# Redesigning a Minibinder Against a DUF7344 Protein

The target is a DUF7344 domain-containing protein from Haloarculaceae.

Target sequence: MTNDRSTMELEAAVGQGNESVSPAVAEVLSEPYNRYVLRYLHEHPTARVEELVDVVFGAEVAESDSVATPANREPVCFSLRNTVLPELDERDYVDFDPDEQTVARADVPEDAFTAMGIDE

Starting binder sequence: SRELMLELVRRFLNGEDEETIRRELEREFGFSDREFRKFRNIAKEWAAEGKEDIHIAGVFLGMYLFR

In silico complex, binder last:
């Protein structure tokens, strides 16, 4: 017999395959850049790619206390354009338009936002 | 908001008094003295490298939103 409420909340925070968060959602939320993008798009449903790059880089600087030079932005830009945004688009979480360099929030599971601490 | 952060970045880069900017960053975004030192250093370095104020403001907005 276990005291499961704390365990369930920790599993949801870690992104385990609990009943309210699928394994696919948990996998997406395990990556910080995915979380930063989706959290930003919750409040800003449409954004330009360069806007997301700046915001995600700022988040990384805040979390890791790293130096925020323009050169250190480049890996973030590359990752968003070539990995993060295409993969979120493939999952239908966002609509990524590489010609216009725009991103729109699409079919993000509400449990993904709840797992990230977003209630609205 | 992004517009407010952009305004503060522009005022700072245009040479407005740094204590005035520090107090507004503290009031509007909750920035500590340490975060203001990051603001100052980043804004100056990025501007010197030709980065536009909109990108500088976006970085600080990200730092605020996810701190």
């Amino acid at each position: 017999m276990t005291n499961d409420r704390s365990t369930m909340e920790l599993e949801a925070a870690v992104g385990q395959g609990n009943e309210s968060v699928s394994p696919a959602v948990a996998e997406v939320l395990s990556e910080p850049y995915n979380r930063y993008v989706l959290r930003y798009l919750h409040e800003h449903p449409t954004a330009r790619v360069e806007e997301l790059v700046d915001v995600v880089f700022g988040a990384e600087v805040a979390e890791s206390d790293s130096v925020a030079t323009p050169a250190n932005r480049e890996p973030v830009c590359f990752s968003l354009r070539n990995t993060v945004l295409p993969e979120l688009d493939e999952r239908d979480y966002v609509d990524f338009d590489p010609d216009e360099q725009t991103v729109a929030r699409a079919d993000v599971p509400e449990d993904a936002f709840t797992a990230m601490g977003i209630d609205e | 908001s992004r517009e407010l952060m952009l305004e503060l970045v522009r005022r700072f880069l245009n040479g407005e008094d740094e204590e005035t900017i520090r107090r507004e960053l503290e009031r509007e975004f909750g920035f500590s003295d340490r975060e203001f030192r990051k603001f100052r250093n980043i804004a100056k370095e990025w501007a010197a490298e030709g980065k536009e104020d909109i990108h500088i403001a976006g970085v600080f907005l990200g730092m605020y939103l996810f701190r």

All structures and binding outcomes described here are computed predictions, not measurements.

## Design 1: N41E and W46F

The modelled verdict on N41E with W46F is a probable gain in affinity over the starting binder. Both positions lie in binder helix 3. Asn41 has no steady partner, whereas Glu41 rests against target Val67. Phe46 keeps the tryptophan's contacts with target Phe57, Thr69 and Pro70, but gives up Arg73 and Ala68, including a hydrogen bond to the Ala68 backbone. Nearby, binder Lys38 gains a hydrogen bond to the backbone of target Val61.

The smaller ring appears sufficient for this largely nonpolar patch, although either replacement could supply the gain. This design becomes the current lead.

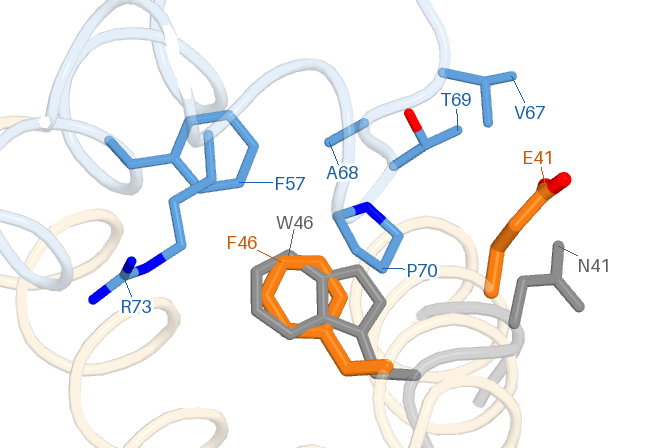
W46F and N41E near target Phe57, Val67 and Pro70, with old side chains gray, new ones orange and target residues blue. Here and below, any dashes link polar atoms that lie close in one sampled model; some don't hold up in repeat predictions, and the text doesn't count them.

## Design 2: F46V and F66Y

Within the binder, F46V and F66Y greatly decrease predicted affinity, so neither is kept. Val46 loses the ring's contacts with target Phe57, Thr69 and Pro70, presumably because it is too short to reach them. In helix 4, Tyr66 retains target Tyr36, Arg39 and Ala59 and adds a hydrogen bond to the Tyr36 backbone, but leaves Val55. Lost nonpolar packing at either site may outweigh the new bond.

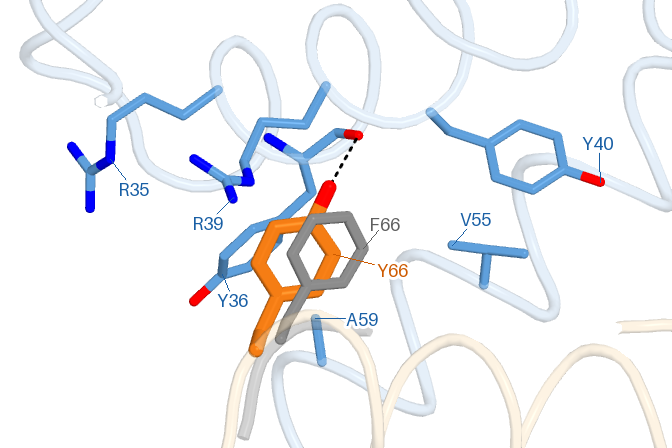
F66Y among target Tyr36, Arg39, Val55 and Ala59.

## Design 3: K51R and F66I

If K51R and F66I are made, binding is predicted to be comparable to that of the current lead, which stays in place. In a binder loop, Lys51 only grazes target Pro70. Arg51 forms a salt bridge with target Glu50 but also lies against the positively charged Arg73, so attraction and repulsion may cancel.

Ile66 keeps target Tyr36 and Ala59 while trading Arg39 and Val55 for Ala62 and Glu63. Binder Leu65 picks up target Tyr36 and Arg39, and binder Met63 loses target Val61. Packing seems to be redistributed without net benefit.

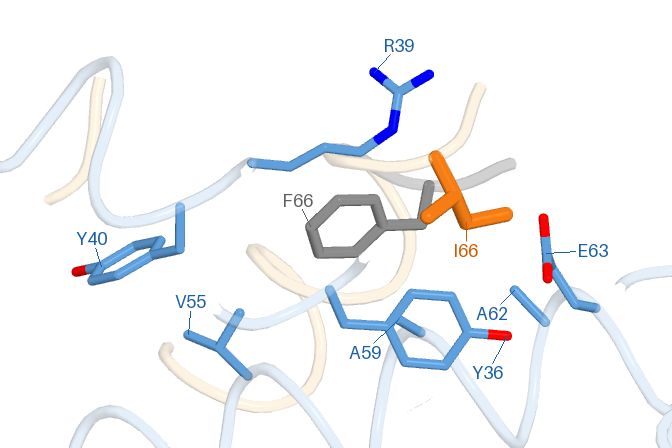
F66I beside target Tyr36, Ala59, Ala62 and Glu63.

## Design 4: R34Y and K38Y

If R34Y and K38Y are applied, binding is expected to go down sharply. In helix 3, Arg34 forms a salt bridge with target Asp65, and Lys38 donates hydrogen bonds to the backbone of target Val61 and Ser64. Tyr34 finds no lasting partner, and Tyr38 merely leans on Val61. Binder Met63 and Phe66 also lose target Ala62 and Val55, respectively. Neutral rings probably suit this acidic side chain and these backbone oxygens less well than flexible, positive groups do. The current lead stands.

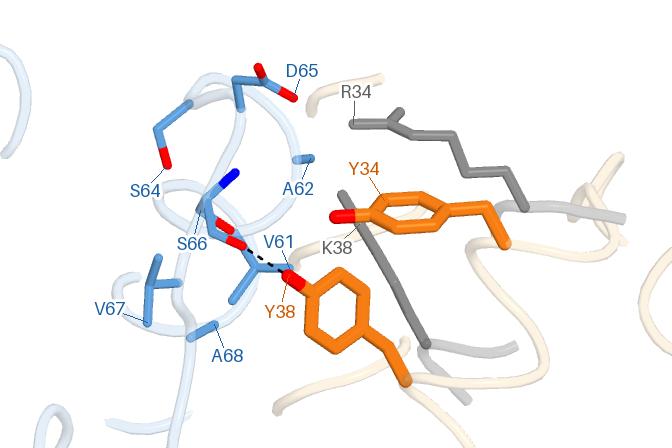
K38Y and R34Y facing target Val61, Ser64 and Asp65.

## Design 5: K38G and H55I

For K38G with H55I, the prediction is a probable loss in affinity, and the pair is dropped. Gly38 has no side chain to reach the target backbone and may also loosen its helix. In helix 4, Ile55 touches target Asp54 and Arg73, but lacks the histidine's hydrogen bond to Asp54 and its contact with Glu50. Binder Phe46 also parts from target Phe57, and binder Val59 from target Asp54. Both replacements remove hydrogen bonding, so either could be responsible.

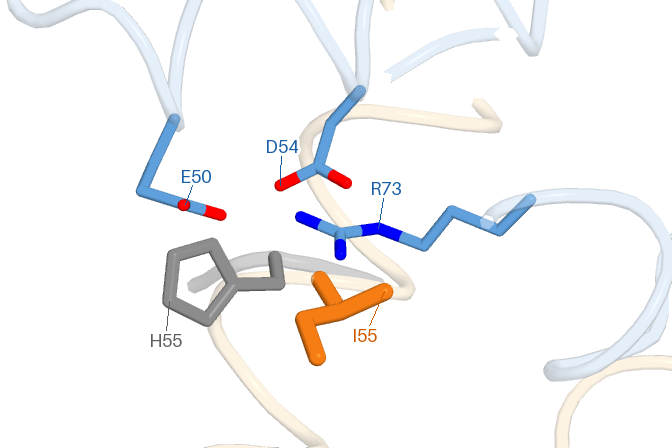
H55I beside target Glu50, Asp54 and Arg73.

## Design 6: F46L and R67E

Within the binder, F46L and R67E leave predicted affinity essentially unaltered, and the current lead is retained. Leu46 holds target Pro70 but not Phe57 or Thr69, while binder Lys38 gains packing against target Val61. The binder's terminal residue 67 only brushes target Ala62, whichever charge it carries. Leucine may be tolerated because it reaches farther than valine and fits a helix better.

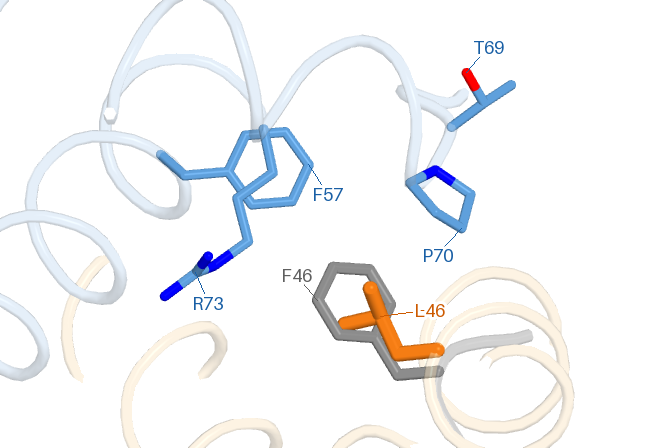
F46L near target Phe57, Thr69, Pro70 and Arg73.

## Design 7: K51I and V59I

If K51I and V59I are made, binding is predicted to be better, and this design becomes the current lead. Ile51 gives up the lysine's faint touch on target Pro70. In helix 4, Ile59 meets target Asp54 and Phe57, just as valine does. Its extra carbon may fill the space more snugly, but the contacts alone do not explain the gain or assign it to either replacement.

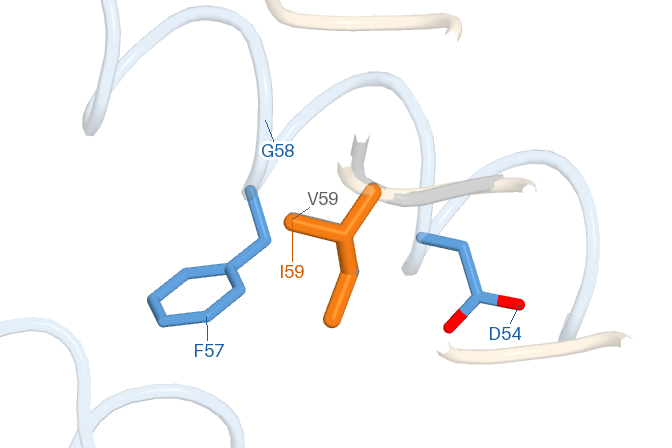
V59I beside target Asp54, Phe57 and Gly58.

## Design 8: K38E and F46I

If K38E and F46I are applied, computed binding falls steeply, so both are discarded. Glu38 cannot donate the lysine's hydrogen bond to the backbone of target Val61, and its negative charge is probably unwelcome near backbone oxygens. Ile46 loses the ring's packing with target Phe57, Ala68, Thr69 and Pro70. Elsewhere, binder Arg2 loses its hydrogen bond to target Tyr40, and binder Glu45 leaves target Pro70. Helix 3 appears to lose its hold at both replaced sites.

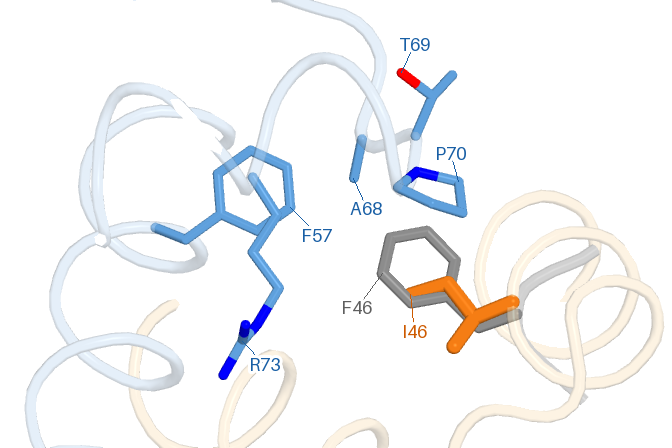
F46I near target Phe57, Ala68, Thr69 and Pro70.

## Design 9: R2A and F46W

The computed reading of R2A with F46W is a probable loss in affinity, leaving the current lead unchanged. In helix 1, Ala2 gives up the arginine's hydrogen bond to target Tyr40 and its salt bridge and packing with Glu51. Trp46 keeps the phenylalanine's partners and regains target Arg73 and the Ala68 backbone hydrogen bond, while binder Glu45 loses target Pro70. The larger ring's extra contacts bring no net benefit here, though the cost could come from either position.

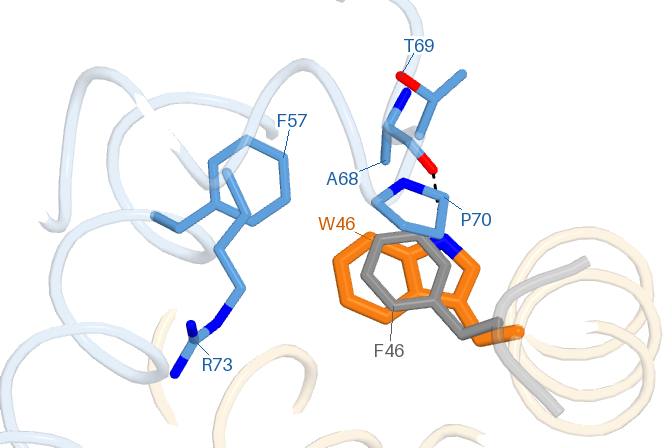
F46W among target Phe57, Ala68, Pro70 and Arg73.

## Design 10: I42M and R67Q

Within the binder, I42M and R67Q increase predicted affinity, and both pass into the current lead. In helix 3, Ile42 touches target Ala68, whereas Met42 lies against Val61 and Val67. Binder Lys38 also gains packing with target Val67. Gln67 just skims target Ala62, where the arginine has no steady contact. A flexible, nonpolar methionine settling against the valines is the likelier explanation, although it is not tested alone.

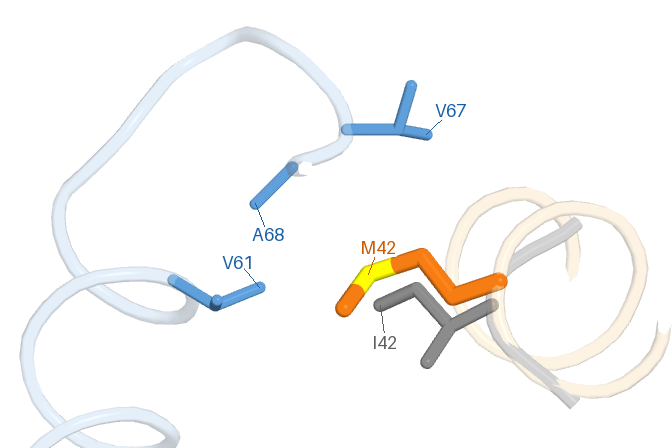
I42M beside target Val61, Val67 and Ala68.

## Design 11: K38N and E41V

If K38N and E41V are made, binding is expected to be much poorer, and neither is carried forward. Asn38 loses the lysine's hydrogen bonds to the backbone of target Val61 and Ser64, and both new residues lose target Val67. Binder Met42 adds target Ala68, while binder Arg2 loses packing with target Glu51. Asparagine can donate hydrogen bonds, so their absence suggests that reach or positive charge also matters at position 38.

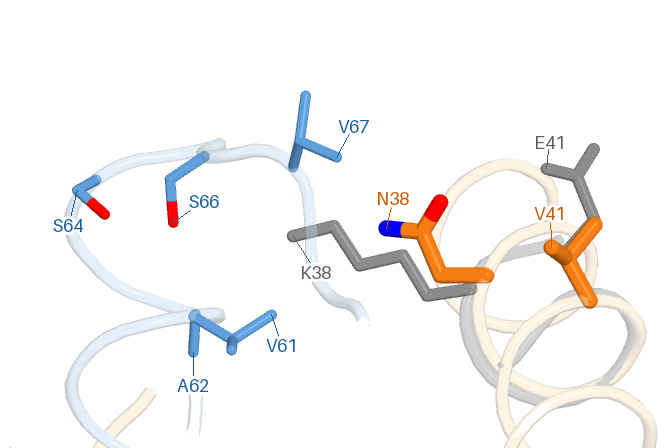
K38N and E41V near target Val61, Ser64 and Val67.

## Design 12: I59A and M63L

If I59A and M63L are applied, modelled binding goes down markedly. In helix 4, Ala59 keeps target Phe57 but no longer reaches Asp54, while Leu63 preserves the methionine's contacts with target Val61 and Ala62. Binder Met42 gains target Ala68, but binder Lys38 loses its backbone hydrogen bonds and its packing with target Val67. Altered packing on helix 4 may therefore shift how helix 3 sits. The current lead is retained.

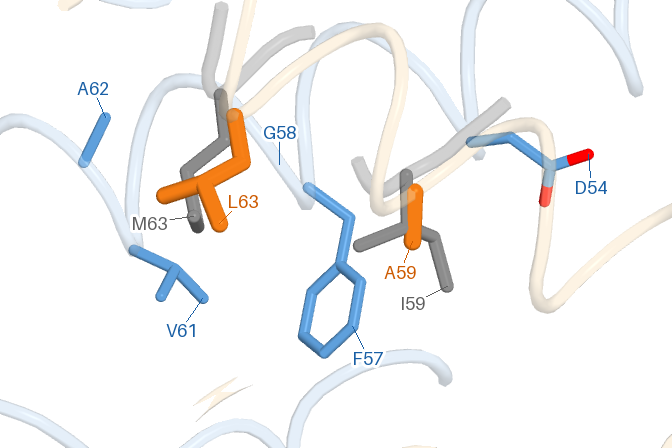
M63L and I59A facing target Asp54, Phe57, Val61 and Ala62.

## Design 13: R2A and E45L

For R2A with E45L, the prediction is probably no real difference, and the pair is not adopted. Ala2 again forfeits target Tyr40 and Glu51. In helix 3, Leu45 keeps the glutamate's contact with target Pro70 and adds Thr69, and binder Ile51 now meets that proline too. Either Arg2 contributes little, or the added nonpolar packing offsets its removal.

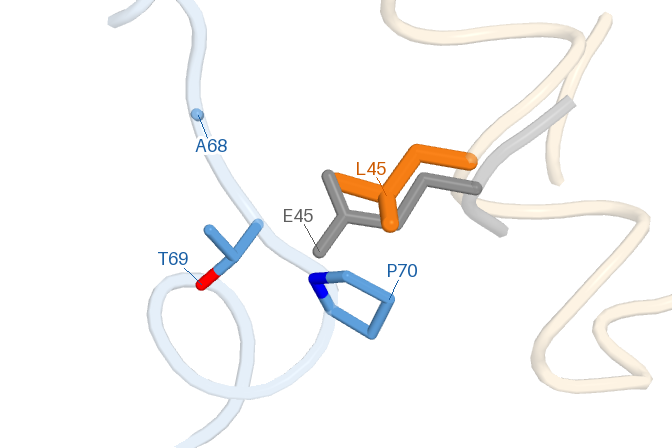
E45L beside target Ala68, Thr69 and Pro70.

## Design 14: K38P and G62P

Within the binder, K38P and G62P severely decrease predicted affinity, so both are set aside. In the current lead, Lys38 bonds to the target backbone, and Gly62 in helix 4 lightly touches target Val55, Gly58 and Ala59. The variant cannot be placed reliably on the target, so its contacts are unknown. Proline lacks the amide hydrogen used in helical hydrogen bonding and plausibly distorts one or both helices.

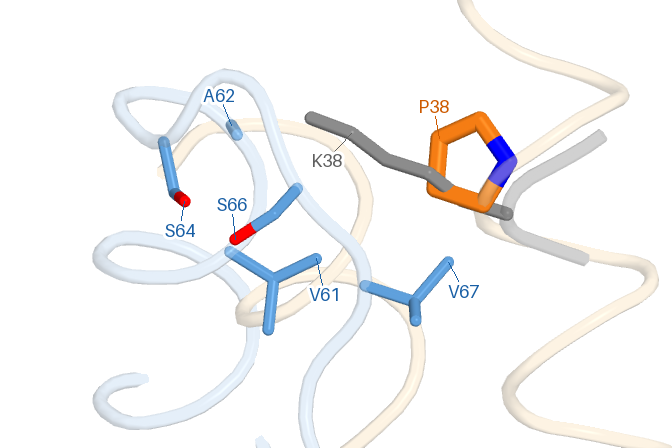
K38P near target Val61, Ser64 and Val67, with the variant laid onto the earlier design's pose.

## Design 15: E45S and F66L

If E45S and F66L are made, binding is predicted to be poorer, and the current lead stands. The short Ser45 loses target Pro70. Leu66 keeps all the phenylalanine's partners and adds target Tyr40, although binder Met63 loses target Val61. The missing packing may account for the decline, or leucine may fill the site less fully than a ring despite touching the same residues.

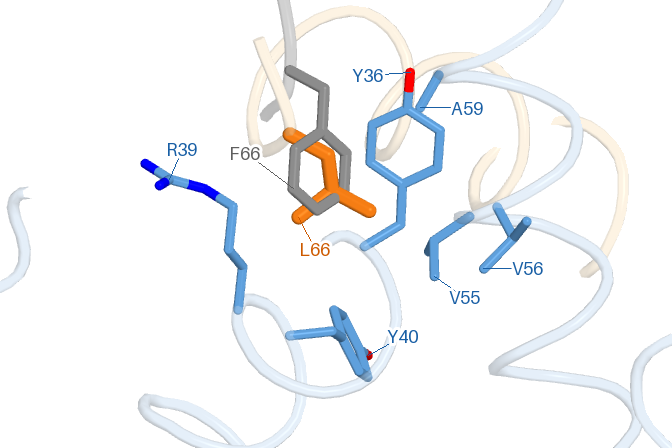
F66L among target Tyr36, Arg39, Tyr40, Val55 and Ala59.

## Design 16: F46I and L65R

If F46I and L65R are applied, binding is expected to drop substantially, and neither is kept. Ile46 reduces the ring's broad packing to a glancing contact with target Pro70. In helix 4, Arg65 exchanges the leucine's packing against target Tyr40 for a salt bridge with Glu43. Binder Met42 gains target Phe57, but binder Arg2 and Lys38 lose target Glu51 and Val67, respectively. Together with Designs 2 and 8, this suggests that side chains branched at the beta carbon fit position 46 poorly.

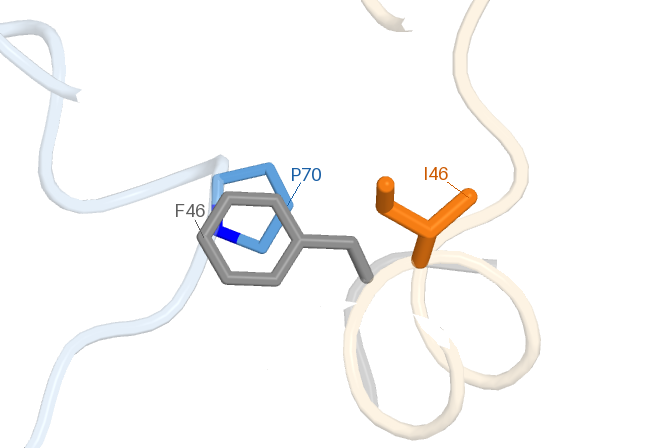
F46I beside target Pro70, with the old binder laid onto the new pose.

## What the Target Wants From a Binder

Design 10 is the best overall. It carries N41E, I42M, W46F, K51I, V59I and R67Q, has a confidently modelled interface, and is predicted to bind far better than the starting binder.

Final binder sequence: SRELMLELVRRFLNGEDEETIRRELEREFGFSDREFRKFREMAKEFAAEGIEDIHIAGIFLGMYLFQ

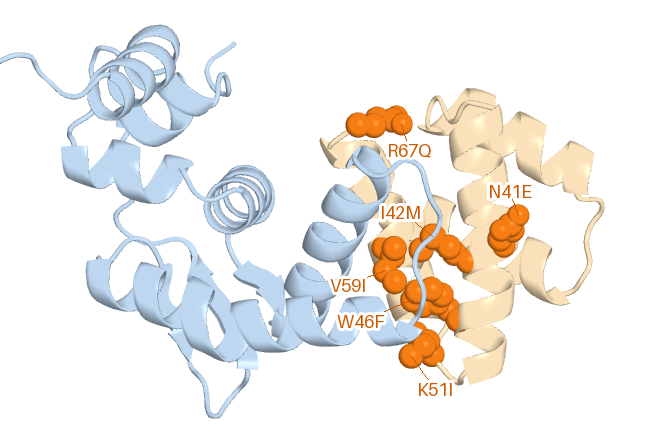
The whole final complex, with the target pale blue, the binder pale orange and side chains that differ from the start as orange spheres.

Because the replacements come in pairs, preferences at single positions are inferences. On binder helix 3, the predictions favor long, positive side chains: Arg34 for target Asp65, and Lys38 for the backbone of target Val61 and Ser64. Every design that replaces Lys38 has weaker predicted binding. They also favor Glu41 and a flexible, nonpolar Met42 against target Val67, and Phe46 across target Phe57 and Ala68 to Pro70, where leucine appears tolerable.

On binder helix 4, the predictions favor His55 hydrogen bonding to target Asp54, followed by substantial nonpolar side chains at Ile59, Met63, Leu65 and Phe66 to cover the target's helices. Binder positions 51 and 67 make little contact in the final design, and the value of the Arg2 salt bridge remains uncertain.

The predictions argue against valine or isoleucine at binder position 46, very small residues at 45 and 59, and proline within the contacting helices. They also caution against giving up nonpolar packing for an added hydrogen bond or salt bridge.